Side chains at the interface of a minibinder for Serratia entry exclusion protein 2

The starting design is a 92-residue minibinder that lays its helices 1 and 5, along with a loop, against a helical surface of the target, entry exclusion protein 2 from Serratia.

Target sequence: MPARWHWVASMLAACAAKSPAEKHASHYIYQISNENDSQIRTLVHDSIKASTPLFDQFYQQGKCDRNAHLSLAEAKTKADYLSSEKFKSQLELNNIVLNKTYKIDPNQKIYTVFTKEATGAYWDGYNGL

Starting design: SAGAEAFDLLKLLFLQLFGPKGTDNPAAKAILDALEAGDMRKVYELMTAQSDEELVKIIQDGLEKNQITDVSDAKIEAYLKVIIEDMREDLQ

Predicted structure:
């Protein structure tokens, strides 16, 4: 059964691999989840799936900047923008839609956690992950 | 650039509001199609061809379809103004 076990192990590894975007979405949702809130625990899987495209856009931007040979200094400036007050204010409507859809409590921590994971997704793309 | 980030936020919003269910509004569909194509100039042209009132209605209709009814017109107007201005600056 060596070929059968090798084939199964290869399929299982491929199926278990999470994209960088899904990884950051998962990190975001679990960090903002209230363990005592049964609604958010029930919806965690759906919340991760719904937020994955959000982090995929930052990941893809990082990949584009890598492919364009953007310097590390310029990439850092873009990453710093993702943590800026201007960007946080622009995120407000996008986060209202996410928070209302998945019943996430809007508080100051949500924006900080979001920008940290968005920045991480950007760096994953820039670094070729 | 501020315009590229504004484009990405707008694309995300449209995908959140209209991606699963689509939209019957021809202007909204054209904007979504241009966003998905990555065509910032086309998005800018389509959005500025609409009145501010029509753009706000597009977003309000999408919010309502997603059971979100407590976002003011003023908040949407402020969002759109920054998005459009940032794209304009990039296109110059």
């Amino acid at each position: 059964m060596p070929a059968r076990w090798h084939w199964v192990a290869s399929m299982l590894a491929a199926c278990a691999a999470k994209s960088p975007a899904e990884k950051h979405a998962s990190h975001y949702i679990y960090q903002i989840s209230n363990e005592n809130d049964s609604q958010i625990r029930t919806l965690v899987h759906d919340s991760i799936k719904a937020s994955t495209p959000l982090f995929d856009q930052f990941y893809q931007q990082g990949k584009c900047d890598r492919n364009a040979h953007l310097s590390l200094a310029e990439a850092k400036t873009k990453a710093d923008y993702l943590s800026s007050e201007k960007f946080k204010s622009q995120l407000e409507l996008n986060n209202i839609v996410l928070n209302k859809t998945y019943k996430i409590d809007p508080n100051q921590k949500i924006y900080t956690v979001f920008t940290k994971e968005a920045t991480g997704a950007y760096w994953d793309g820039y670094n070729g992950l | 650039s501020a315009g590229a980030e504004a484009f990405d936020l707008l694309k995300l919003l449209f995908l959140q509001l209209f991606g699963p269910k689509g939209t019957d509004n021809p202007a909204a569909k054209a904007i979504l199609d241009a966003l998905e194509a990555g065509d910032m100039r086309k998005v800018y042209e389509l959005m500025t061809a609409q009145s501010d009132e029509e753009l706000v209605k597009i977003i309000q209709d999408g919010l309502e379809k997603n059971q979100i009814t407590d976002v003011s017109d003023a908040k949407i107007e402020a969002y759109l103004k920054v998005i459009i201005e940032d794209m304009r600056e990039d296109l110059q």

On binder helix 1, Glu5 rests on target Tyr81, Leu9 on target Phe87, Gln90 and Leu91, and Leu17 on target Val97. The loop and helix 5 add salt bridges to target Lys100, Glu92 and Lys86.

All structures and binding effects here are inferred by computation, not observed. Mutations are always in the binder, and its partners are marked as target residues. Each candidate is built on the running best, and its mutations carry forward only if it ranks higher.

1. D8I+V82S changes Asp8, which grazes target Gln57 and Gln61, and Val82, which rests on target Gln90. The predicted consequence for complex formation is a large gain, and both mutations carry forward. Ile8 lies against target Gln57, Ser82 hydrogen-bonds to target Gln90, and helix 1 adds contacts with target Tyr81, Phe87 and Asn94. Better nonpolar packing, the new hydrogen bond or both could be responsible.

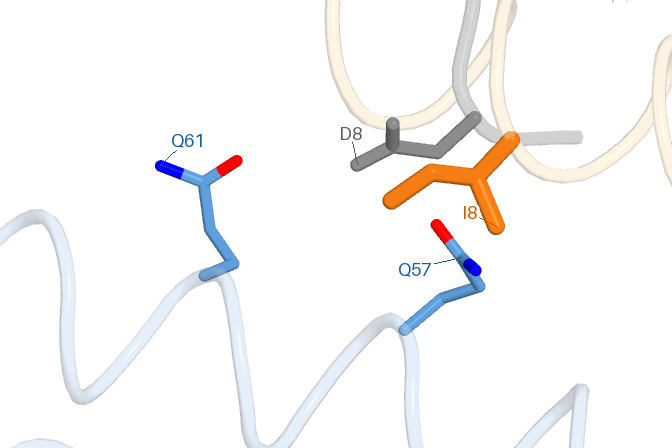
D8I beside target Gln57 and Gln61, with the old side chain gray, the new one orange and target residues blue. Only one of the repeated predictions is pictured each time, with dashes for its possible hydrogen bonds; the text goes by what most predictions agree on, which may be fewer bonds.

2. E5Y+K11L replaces Glu5, which contacts target Tyr81 and Phe87, and Lys11, which brushes target Gln57. The model expects essentially unaltered binding. Tyr5 additionally reaches target Phe58 and Leu82 and hydrogen-bonds to the backbone of target Lys78, while Leu11 has no lasting partner. The added contacts may be worth little, or the mutations may offset each other.

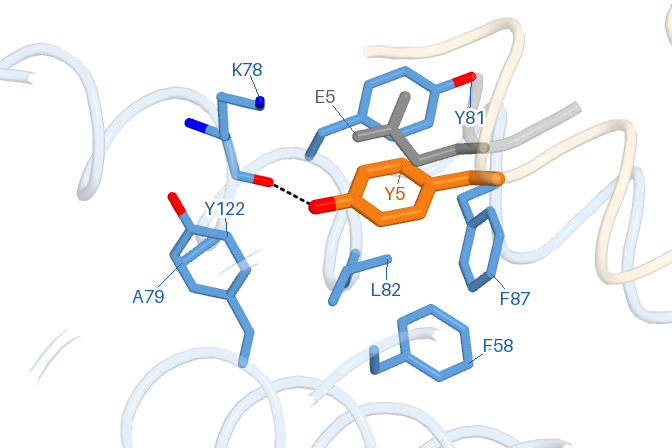
E5Y among target Phe58, Lys78, Tyr81, Leu82 and Phe87.

3. A4N+K75L alters Ala4, just within reach of target Gln61, and helix 5's Lys75, which forms a salt bridge with target Glu92 and touches target Ile96. The computed effect on binding is neutral. Asn4 stays marginal, and Leu75 leans on target Glu92 and Leu93, perhaps making up for the lost charge pair.

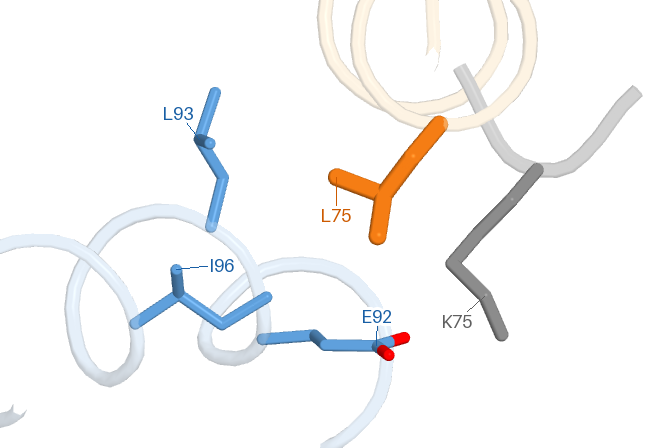
K75L near target Glu92, Leu93 and Ile96.

4. L17G+D70Y changes Leu17, which sits on target Val97, and the loop's Asp70, salt-bridged to target Lys100. Modelled binding moves sharply downward. The binder cannot be placed reliably, so new contacts are unknown. Glycine removes a nonpolar side chain and tends to destabilize helices, but Tyr70 may also contribute.

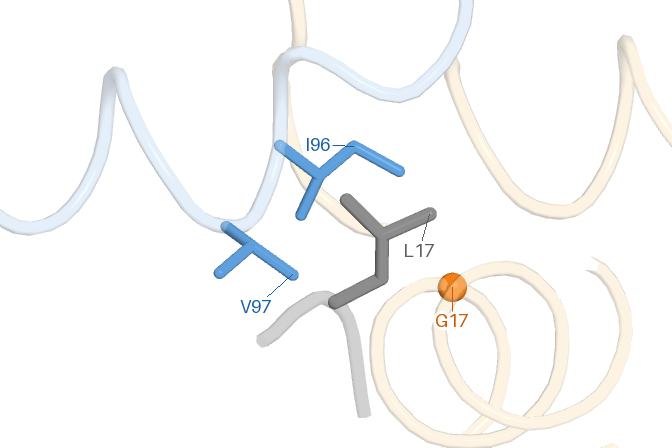
L17G beside target Ile96 and Val97.

5. L12N replaces a helix 1 leucine lying against target Leu54. The predicted consequence is a gain, and this candidate becomes the running best. Asn12 keeps that contact and hydrogen-bonds to target Asn94, suggesting that this spot suits a small amide able to pair with another amide.

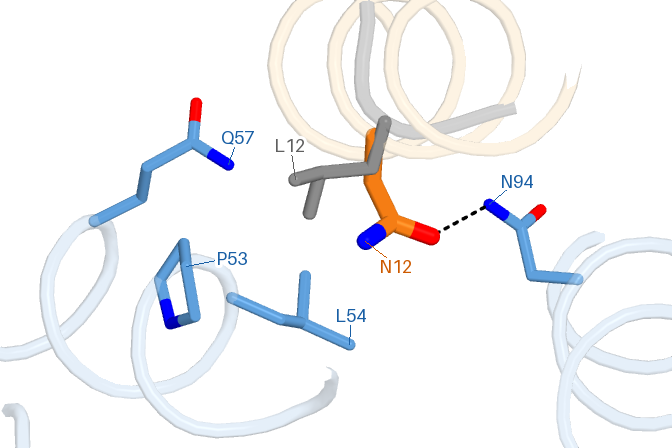
L12N among target Pro53, Leu54, Gln57 and Asn94.

6. L9A+T69S changes Leu9, nestled among target Phe87, Gln90, Leu91 and Asn94, and Thr69, a loop residue with no stable partner. The model expects greatly diminished binding. Ala9 retains only a backbone hydrogen bond to target Asn94. Since Ser69 also stays clear of the target, lost packing at position 9 is the likelier cause.

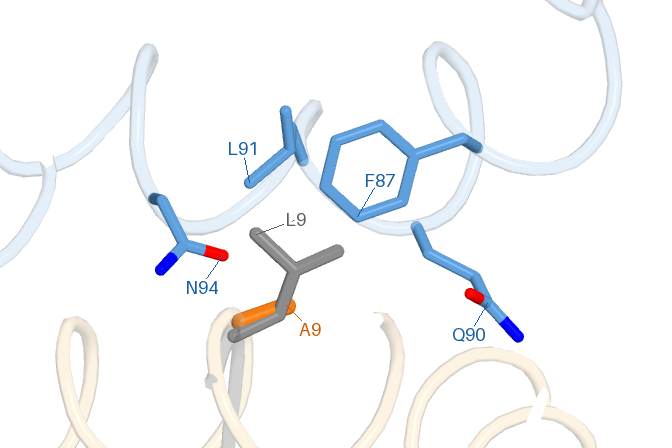
L9A facing target Phe87, Gln90, Leu91 and Asn94.

7. L13E+D86H alters Leu13, which covers target Leu93 and Val97, and Asp86, which pairs with target Lys86 and hydrogen-bonds to target Gln90. The computed effect is strongly detrimental. The binder shifts, Glu13 loses target Leu93, His86 keeps only the hydrogen bond, and helix 1's bonds to target Asn94 disappear. Placing a charge on nonpolar surface and breaking a salt bridge could both be costly.

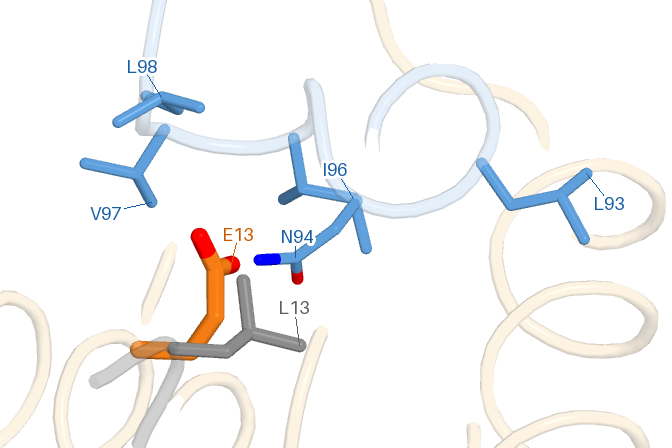
L13E near target Leu93, Asn94 and Val97.

8. E5Q changes Glu5, which now hydrogen-bonds to target Gln61 and contacts target Tyr81, Leu82 and Phe87. Per the model, binding moves downward. Gln5 lacks the negative charge but keeps the same partners, so the contacts do not explain the loss.

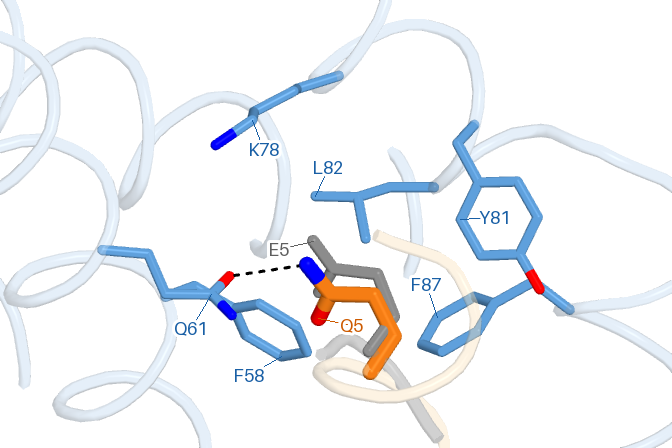
E5Q among target Gln61, Tyr81, Leu82 and Phe87.

9. I8Q replaces Ile8, currently against target Gln57 and Phe58. The predicted consequence is a large loss. Gln8 reaches target Gln57 but no longer the aromatic ring, which suggests that this position needs nonpolar packing.

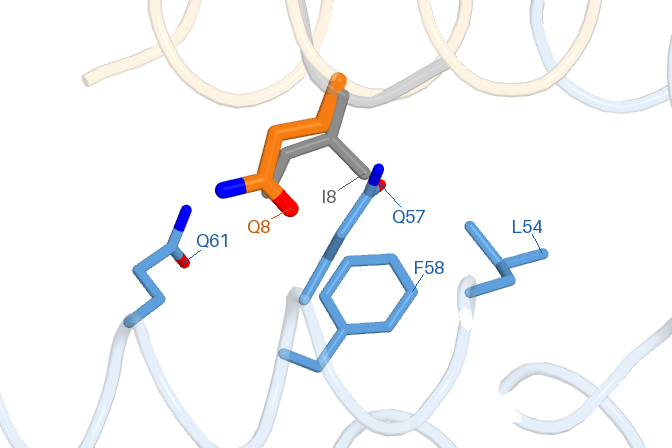
I8Q beside target Leu54, Gln57, Phe58 and Gln61.

10. I8H+L9T changes the neighbors that meet target Phe58 and the patch around target Phe87, respectively. The model expects much weaker binding. His8 touches only target Gln57, and Thr9 keeps just the backbone bond to target Asn94. Both side chains are more polar and probably cover this hydrophobic surface poorly.

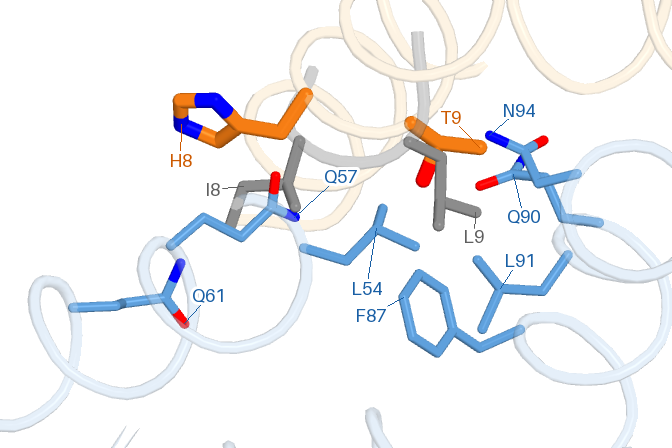
I8H+L9T with target Gln57, Phe87, Gln90, Leu91 and Asn94.

11. A4H enlarges Ala4, which only skims target Gln61. The computed effect on binding is neutral. His4 settles against that glutamine, but a contact at the edge of the interface apparently adds little.

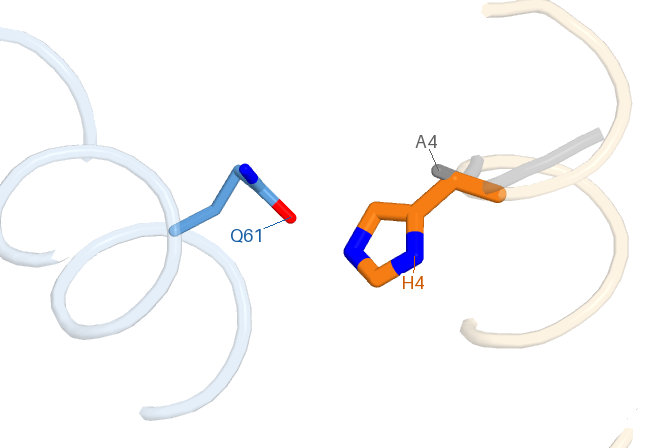
A4H next to target Gln61.

12. L9R puts arginine where Leu9 meets target Phe87, Gln90, Leu91 and Asn94. Modelled binding falls far below the running best. No dependable arrangement of the complex emerges, plausibly because a long, charged side chain is hard to bury against phenylalanine and leucine.

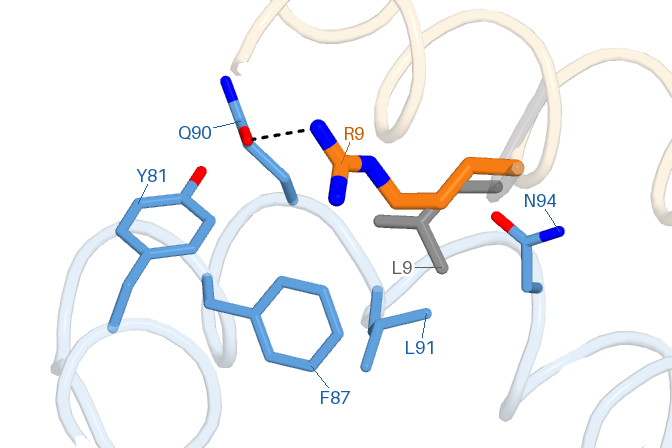
L9R with target Tyr81, Phe87, Gln90, Leu91 and Asn94.

13. D70N+Y79F changes Asp70, paired with target Lys100, and helix 5's Tyr79, which lies on target Gln90 and Leu93 and hydrogen-bonds to target Asn94. The prediction is no real difference in complex formation. Asn70 scarcely reaches the lysine, and Phe79 keeps the packing without the hydrogen bond. Neither polar link appears essential.

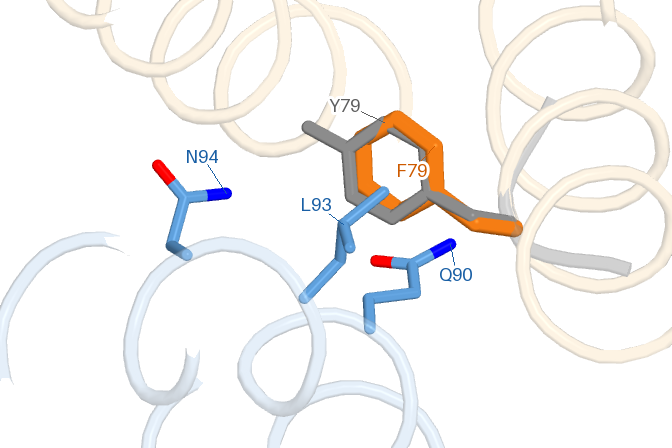
Y79F beside target Gln90, Leu93 and Asn94.

14. L9A+Y79F alters Leu9 and Tyr79, which both contact target Gln90 and Asn94. The model expects severely diminished binding and yields no trustworthy placement. Phe79 is tolerated in candidate 13, whereas Ala9 accompanies the loss in candidate 6, so the missing leucine is the probable cause.

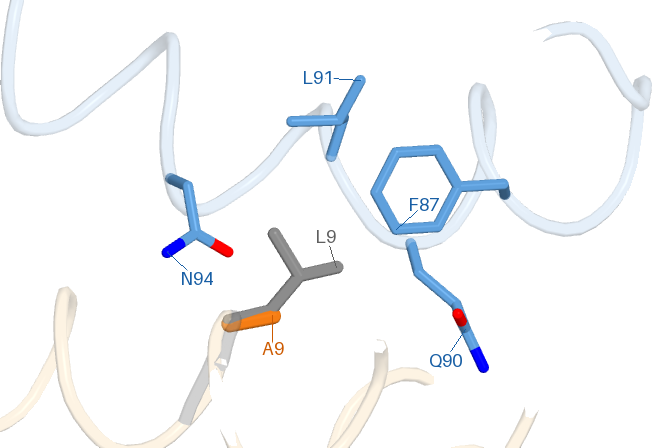
L9A laid onto the earlier design's pose, with target Phe87, Gln90, Leu91 and Asn94.

15. L9Y+I83Q changes Leu9, on the patch around target Phe87, and helix 5's Ile83, which grazes target Gln90. The computed effect is detrimental. Tyr9 reaches target Leu54 but leaves target Phe87, and Gln83 hydrogen-bonds to the backbone of target Gln90. The binder shifts, perhaps to accommodate the ring, and its Ala2 and Glu5 lose target Tyr81.

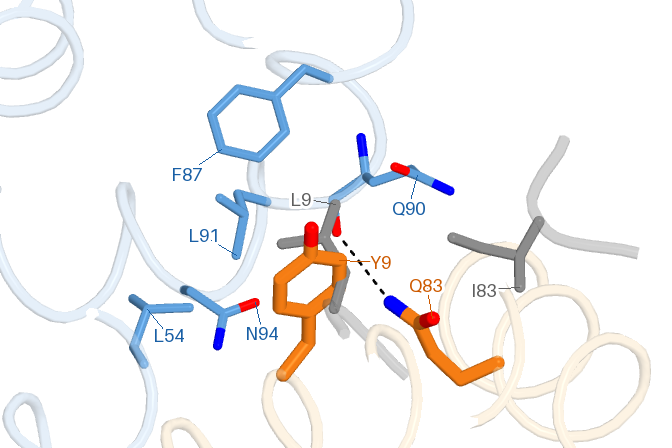
L9Y+I83Q among target Leu54, Phe87, Gln90, Leu91 and Asn94.

16. E5W+Q67G replaces Glu5, which contacts target Gln61, Tyr81, Leu82 and Phe87, and the loop's Gln67, which has no regular partner. Predicted binding moves upward, and both mutations carry forward. Trp5 touches the same residues plus target Phe58, Lys78 and Tyr122, and hydrogen-bonds to that lysine's backbone. Gly67 merely brushes target Lys100. The broad indole ring plausibly fills an aromatic pocket, although its contribution is not isolated.

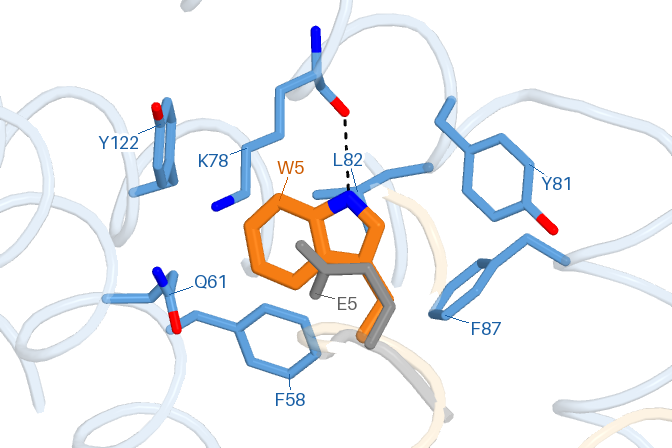
E5W among target Phe58, Lys78, Tyr81, Phe87 and Tyr122.

17. K75D reverses the charge of Lys75, salt-bridged to target Glu92. The predicted consequence for complex formation is negligible. Asp75 makes no persistent contact, so the bridge seems dispensable, as charge pairs open to water often are.

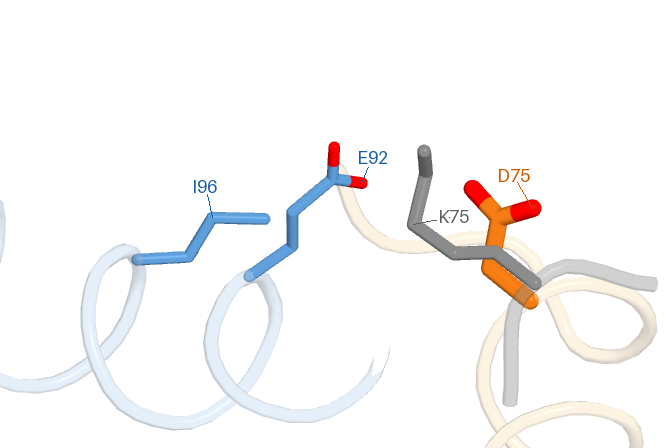
K75D near target Glu92 and Ile96.

18. L9F+N12M changes Leu9, against target Phe87 and Leu91, and Asn12, which touches target Leu54 and hydrogen-bonds to target Asn94. The model expects far weaker binding. Phe9 gains target Phe58 while binder Ile8 loses it, and Met12 lies along target Pro53, Leu54 and Gln57 without the hydrogen bond. Crowding, the missing bond or both may be responsible.

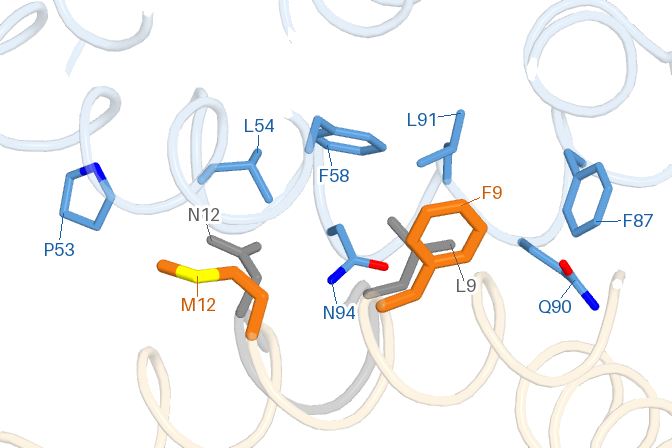
L9F+N12M with target Pro53, Leu54, Phe58, Phe87 and Asn94.

19. S1W replaces the binder's first residue, which lightly touches target Lys78. The computed effect on binding is strongly detrimental. Trp1 spreads over target Thr77, Lys78 and Tyr81, and these added contacts leave the loss unexplained.

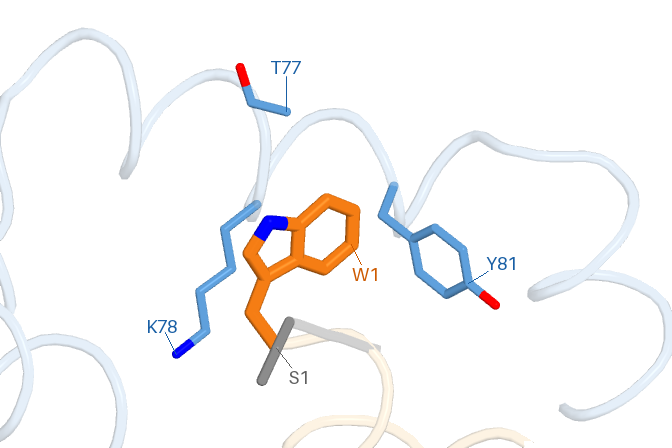
S1W beside target Thr77, Lys78 and Tyr81.

The overall best is candidate 16, which carries E5W+D8I+N12 in place of Leu12, along with Q67G+V82S. It ranks far above the start in predicted binding, and its interface is modelled with confidence.

Final design: SAGAWAFILLKNLFLQLFGPKGTDNPAAKAILDALEAGDMRKVYELMTAQSDEELVKIIQDGLEKNGITDVSDAKIEAYLKSIIEDMREDLQ

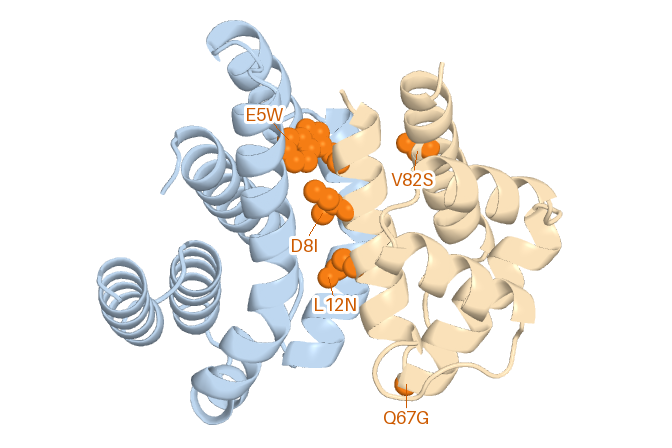
The final complex, with the target pale blue, the binder pale orange and side chains that differ from the start as orange spheres.

The predictions favor a binder whose helix 1 covers the nonpolar surface around target Phe58, Phe87 and Leu91. They prefer isoleucine at binder position 8 and leucine at 9. Every candidate with a smaller, aromatic or charged residue at 9 ranks lower, though only arginine is tested alone. Position 12 favors asparagine, apparently for its bond to target Asn94. Tryptophan at 5 and serine at 82 each belong to a favorable pair of mutations. Binder Leu13, Leu17 and Asp86 seem worth keeping, also on paired evidence.

Binder positions 4 and 75 are more forgiving, and Asp70's charge and Tyr79's hydroxyl appear optional. The predictions argue against glutamine at 5 or 8, tryptophan at the amino terminus, and new charges facing the target's nonpolar patches. They favor side chains that match each site in size and chemistry over those that simply add contacts.